# A helical minibinder against ribosomal protein bL21

The target was large ribosomal subunit protein bL21 from an unclassified Chloroflexota bacterium, possibly a single domain of it: MYAIVESGGKQYKAVPGTTIEVDRLLIEEGAEINLDRVLLVSDGEEVQVGTPTVDGTTVKATVVEHFKGRKIIVFKYKAKERYRRKQGHRQQYTRLQIDEISVK

The starting design was a 65-residue minibinder: GEESEEEEAEEIASDLRVIRKILKVLARQMAEGGDDNPETIEQLFRLLQFILQELIDLLAEAEDQ

Modelled complex:
Amino acid sequence: MYAIVESGGKQYKAVPGTTIEVDRLLIEEGAEINLDRVLLVSDGEEVQVGTPTVDGTTVKATVVEHFKGRKIIVFKYKAKERYRRKQGHRQQYTRLQIDEISVK
Amino acid sequence: GEESEEEEAEEIASDLRVIRKILKVLARQMAEGGDDNPETIEQLFRLLQFILQELIDLLAEAEDQ
């Protein structure tokens, strides 16, 4: 059984007992939250598809930690320029422990 | 192992069933026409893209075995 949830305009597969890494949420470590933007639920036999969300369904999760991803180089190139501009960026993430999918 | 390959095949089959369901719902939403809910249509396309990408990744791993 799993659900697909939306966070920050992105989709994630939520399986009870696993973790997902979403774009940073302003929620403290150890907090329990409900992800209520559930787009799809599959129990292996039946699939419920949201229009836009699956009503009466929530995904219970716990904030494990916040972290930064790999450093990426944002490279901007200008033709005929003798220098190149580099910008370092590390996307911030929140790791969520998926505890339970509640379907009413 | 060969048991791993059977599990990947079932995951592929499961993703195909999900894609079929998404397409059915999308087709119904578009056919009913009188619903001015572009958010629903957009979300269904995003959901389809998500599952399709998962399927593409599974197929790529299956070919490597």

The site lay on the target's strands and adjoining loops. Binder helix 1 rested against target L40, V47 and V49, while helix 2 covered target I4, L39, L40 and Q11 through K13 and reached the loop bearing target T51 and P52. All structures and binding effects here came from computation, not measurement.

Each candidate was built on the baseline, the best design up to that point. Residues belong to the binder unless marked as the target's.

## The Y2 edge and the central strands

Adding E2P, S14E and E54D to the starting design was predicted to tighten binding. S14 had made no steady contact, whereas the longer E14 lay against target Y2 and hydrogen-bonded to target S42. D54 lost the salt bridge that E54 had made with target K13, and position 2 stayed clear of the interface. E14 was the likeliest contributor, though it was not tested alone. All three mutations entered the baseline.

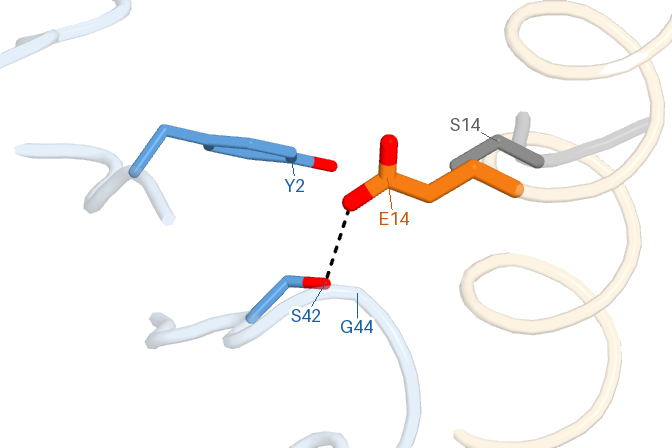
S14E beside target Y2, S42 and G44, with the old side chain gray, the new one orange and target residues blue. Throughout, dashed lines are the polar contacts of just the one model drawn; the description keeps to bonds found in a majority of the models.

When K21I, R46T and L47W were applied, modelled binding weakened sharply. No reliable pose emerged. In the baseline, K21 had lain on target V47 and V49, R46 had paired with target E6, and L47 had nestled among target I4, L39 and L40. Tryptophan may have been too bulky for that hollow.

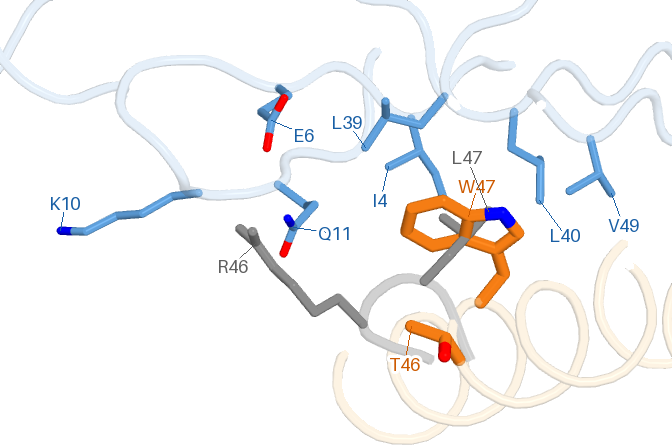
L47W and R46T near target I4, E6, L39 and L40.

## The T51 loop and the binder's outer face

With T40I and Q43N introduced, predicted binding was essentially unchanged, and the baseline stood. I40 still touched target T51 but, having no hydroxyl, lost threonine's hydrogen bond to its backbone. The shorter N43 left target L39 and only grazed target P52. Salt bridges from E39 and R46 also disappeared, perhaps offset by new hydrogen bonds from E14 and D15.

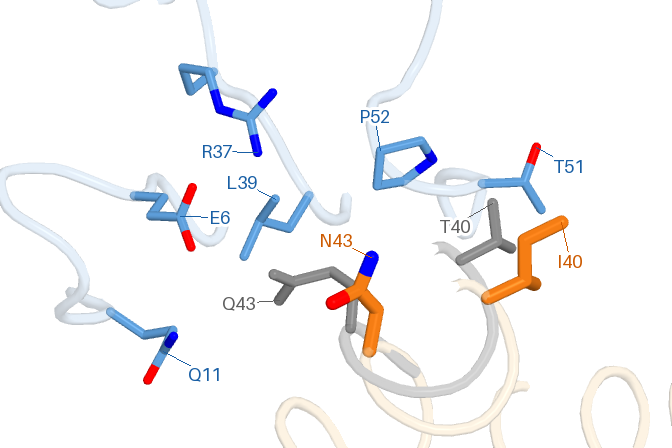
Q43N and T40I near target L39, T51 and P52.

In the A27G variant, computed recognition of the target about equalled the baseline's, and the mutation was not kept. Neither residue made steady contact. E39 again lost its salt bridge to target R37, suggesting that this pair mattered little.

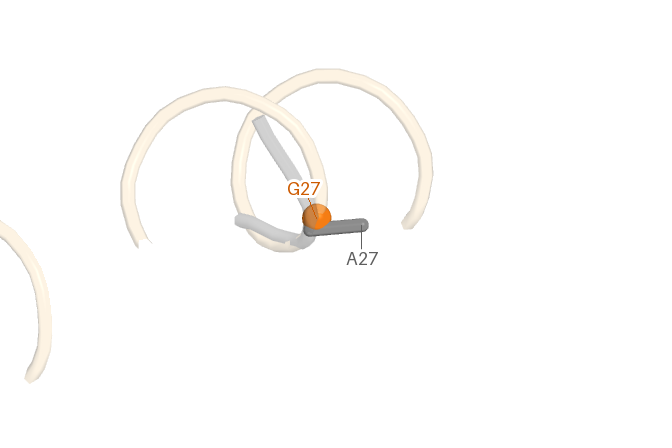
A27G, with no target residue close enough to draw.

## The I4 and L40 patch and its borders

Adding E14Q, R46L and L47Q was expected to make binding much weaker. Q14 preserved glutamate's contacts, but L46 could not pair with target E6, and Q47 retained only target L39, losing target I4 and L40. A polar amide on this hydrocarbon patch was the most plausible cost.

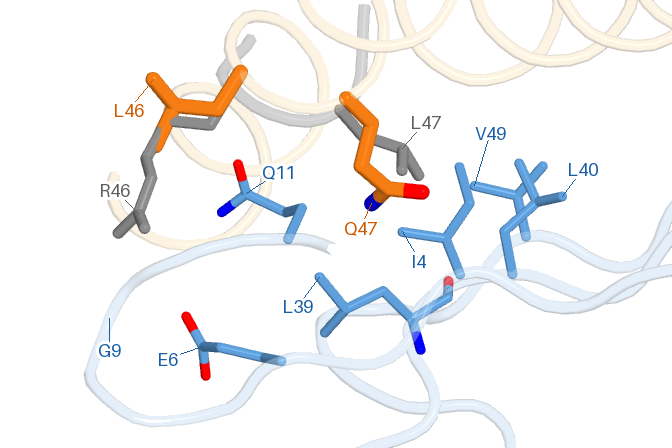
L47Q and R46L near target I4, E6, L39 and L40.

When R17Y, V18E and R46P were applied, predicted binding fell steeply. The complex could not be placed with confidence. R17 had hydrogen-bonded to the backbone of target G44, and V18 had covered target L40 and V47. A charge against those nonpolar residues, or a proline within helix 2, could each have been disruptive.

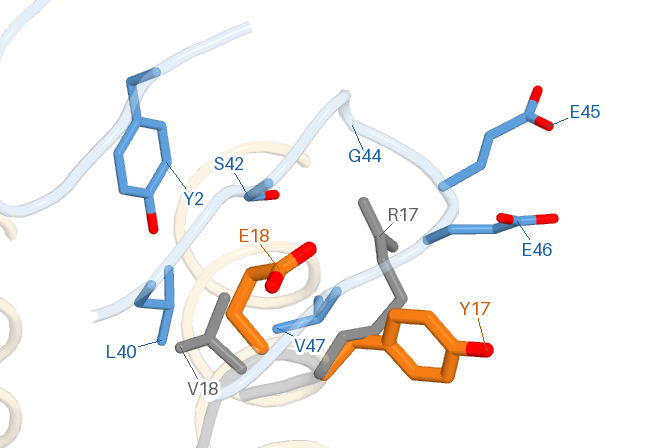
V18E and R17Y, laid onto the earlier design's pose, near target L40, G44 and V47.

Introducing R17Y, Q43N and L44Y greatly weakened modelled binding. Y17 bonded to the backbone of target E45 instead of G44 and touched target V47. N43 kept target P52 but lost target L39, and Y44 pressed on target V49, which leucine had only brushed. Meanwhile V18 left target L40, K21 left target V49, and E39 approached the like-charged target E6. The large rings may have shifted the helices.

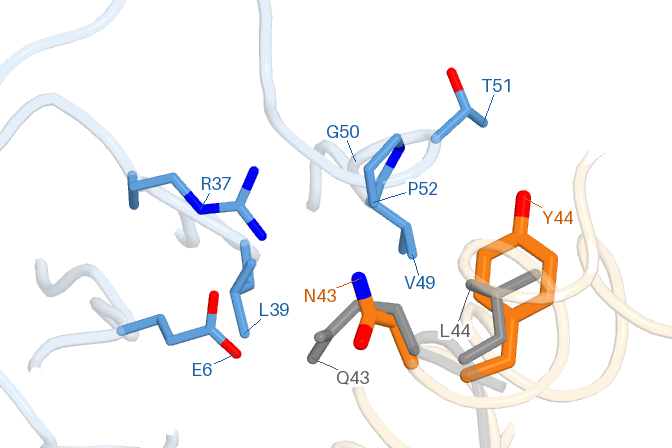
Q43N and L44Y near target L39, V49, G50 and P52.

## Between Y2 and K13

In the E14T variant, predicted recognition was poorer than in the baseline. Threonine scarcely reached target Y2 and S42, losing both the packing and the hydrogen bond, and the salt bridges of E39 and R46 lapsed too. This single mutation suggested that position 14 needed reach.

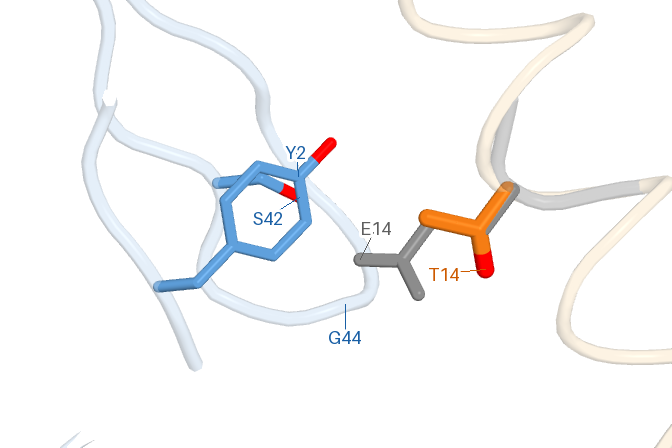
E14T beside target Y2, S42 and G44.

Adding E14L, Q43E and F50Y made computed binding weaker. L14 still lay on target Y2 but could not hydrogen-bond to target S42. E43 brought negative charge near target E6. Y50 kept most of phenylalanine's packing and bonded to the backbone of target K13, so the other two mutations seemed likelier liabilities.

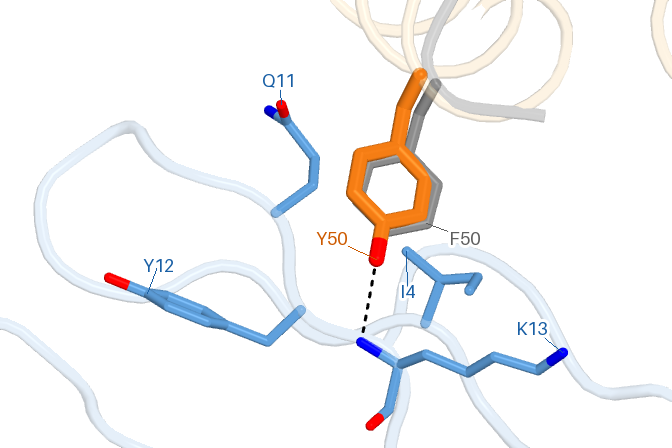
F50Y against target I4, Q11, Y12 and K13.

When R17G, R46N and I51D were applied, the hold on the target was predicted to weaken greatly. G17 lost the backbone bond to target G44, and N46 lost the salt bridge to target E6. D51 gave up isoleucine's packing on target I4, leaving a carboxylate beside nonpolar surface, where shedding water is costly. Glycine may also have loosened helix 1.

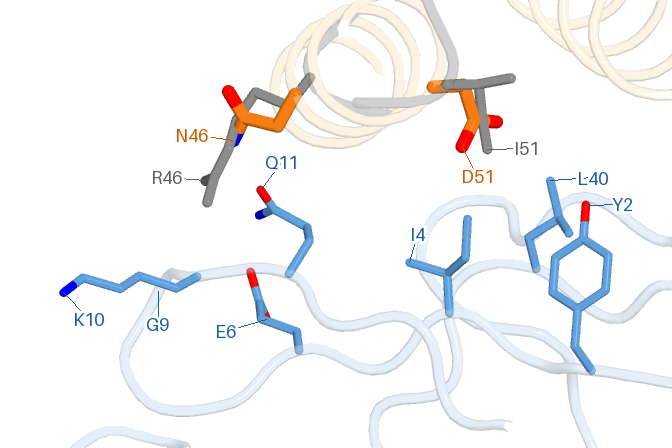
R46N and I51D near target I4, E6, Q11 and L40.

With V18P, L47A and F50Y introduced, modelled binding was far weaker. No dependable pose was found. Proline interrupts a helix's backbone hydrogen bonds, and alanine was probably too small to replace L47 among target I4, L39 and L40.

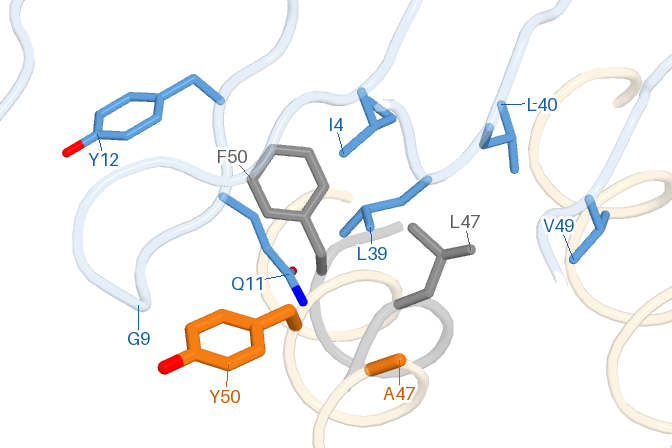
F50Y and L47A, laid onto the earlier design's pose, near target I4, Q11, Y12, L39 and L40.

In the variant carrying V18F, R46N and D54W, predicted recognition was poorer. F18 met target Y2 and S42 in place of target L40 and V47, W54 lay on target Y2 and K13, and N46 lost the pairing with target E6. Helix 1 appeared to slip, since E14 and R17 lost their hydrogen bonds to target S42 and G44. The added bulk may have crowded this edge.

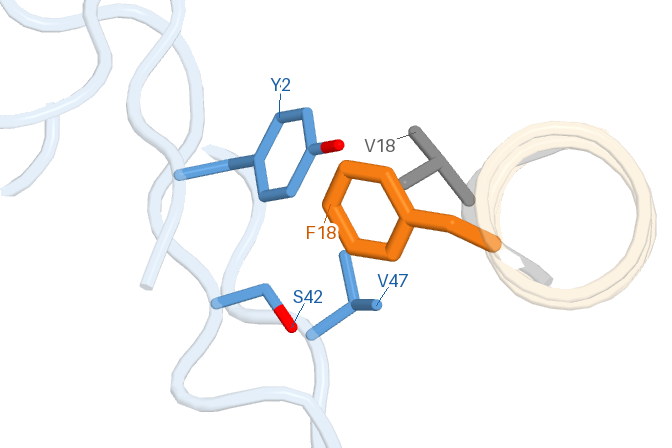
V18F near target Y2, S42 and V47, with the old binder laid onto the new pose.

Adding V18S was predicted to make binding tighter. Serine gave up packing on target L40 but stayed against target V47 and hydrogen-bonded to target Y2. E14 also gained bonds to the backbones of target M1 and G44. A small, uncharged hydroxyl seemed to suit this boundary between nonpolar and polar surface. V18S joined the baseline.

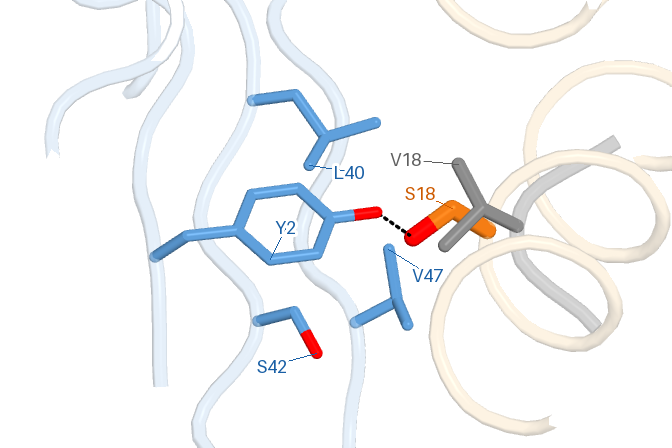
V18S among target Y2, L40, S42 and V47.

## The ends of helix 2 and the G44 loop

When T40L and A60R were applied, modelled binding strengthened. L40 lay on target T51 as threonine had, and position 60 made no steady contact before or after, so the contacts did not explain the gain. Leucine and arginine are good helix formers, but isoleucine at 40 had brought no gain alongside Q43N, and neither mutation was tested alone. Both were carried forward.

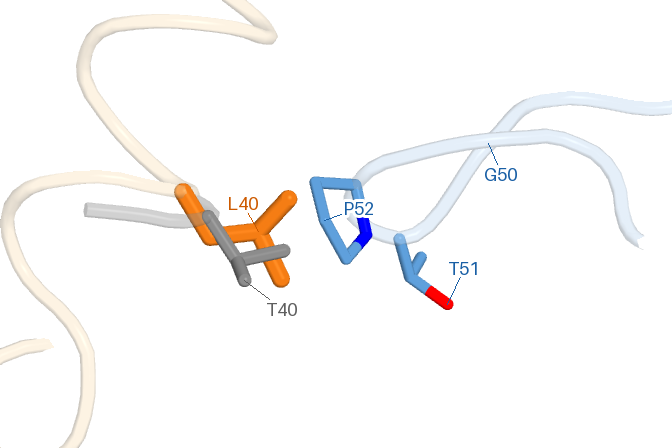
T40L beside target G50, T51 and P52.

Introducing Q49A, I56A and L58Y left predicted binding much weaker. None of the original residues had steadily touched the target, and Y58 even added a hydrogen bond to target K13. The contacts offered no explanation, though the binder's own packing may have suffered.

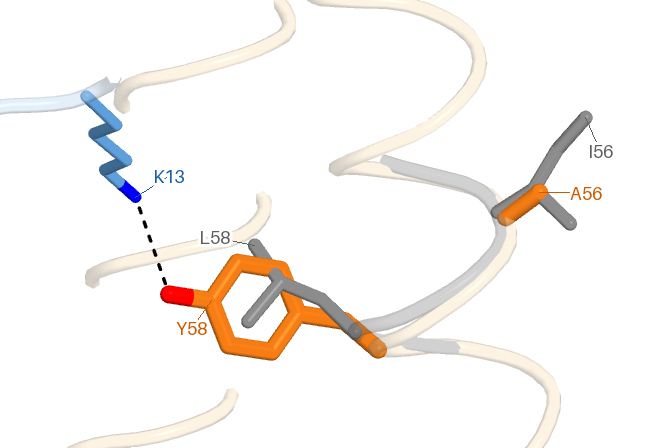
L58Y and I56A, with target K13.

In the variant with E10L and E14D, computed recognition was poorer than in the baseline. L10 lost a marginal contact with target G44. D14 kept the charge but, one methylene shorter, lost the bond to the backbone of target M1 and only skimmed target Y2 and G44. As with threonine, reach appeared to be lacking.

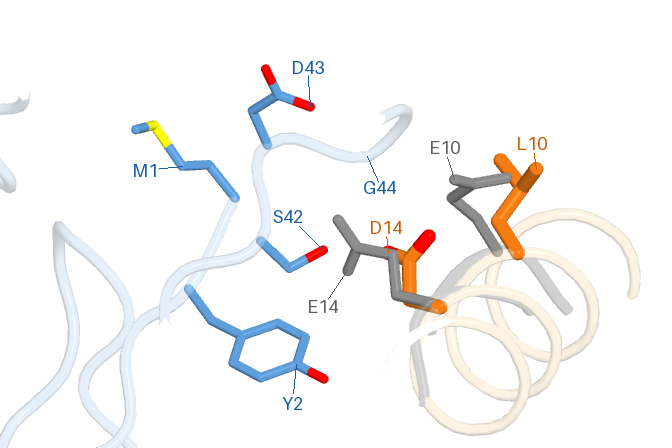
E14D and E10L near target M1, Y2 and G44.

## What the target wants

The best design carried E2P, S14E, V18S, T40L, E54D and A60R. It was predicted to bind far better than the start, with a confidently modelled interface in which D54 did form a salt bridge with target K13.

Its sequence was: GPESEEEEAEEIAEDLRSIRKILKVLARQMAEGGDDNPELIEQLFRLLQFILQDLIDLLREAEDQ

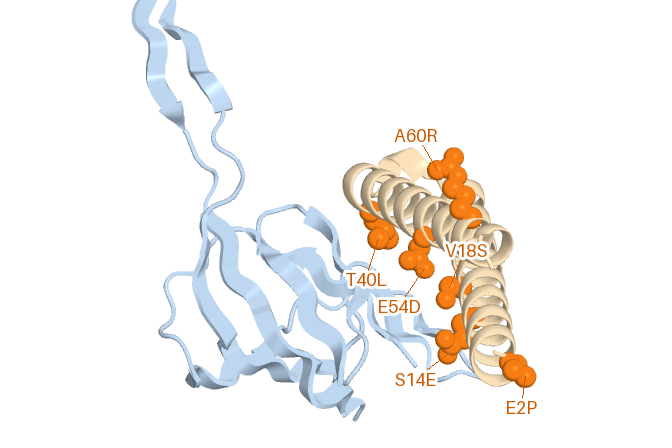
The final complex, with the target pale blue, the binder pale orange and side chains that differ from the start as orange spheres.

The predictions favored a nonpolar center: L47 and I51 on target I4 and its neighbors, F50 across target Q11 through K13, and K21, I22 and V25 along target L40, V47 and V49. At the target's Y2 edge they favored hydrogen bonding, from a long glutamate at 14, a small serine at 18, D15 and R17. L40 and Q43 covered the target's T51 loop, while the salt bridges of E39 and R46 appeared dispensable.

They disfavored short or purely nonpolar residues at 14, bulk or charge at 18, polar residues at 47 or 51, a much larger or smaller residue at 47, and proline in the middle of either helix. Most of these warnings came from combined mutations, and the clearest single-mutation evidence supported E14 and S18.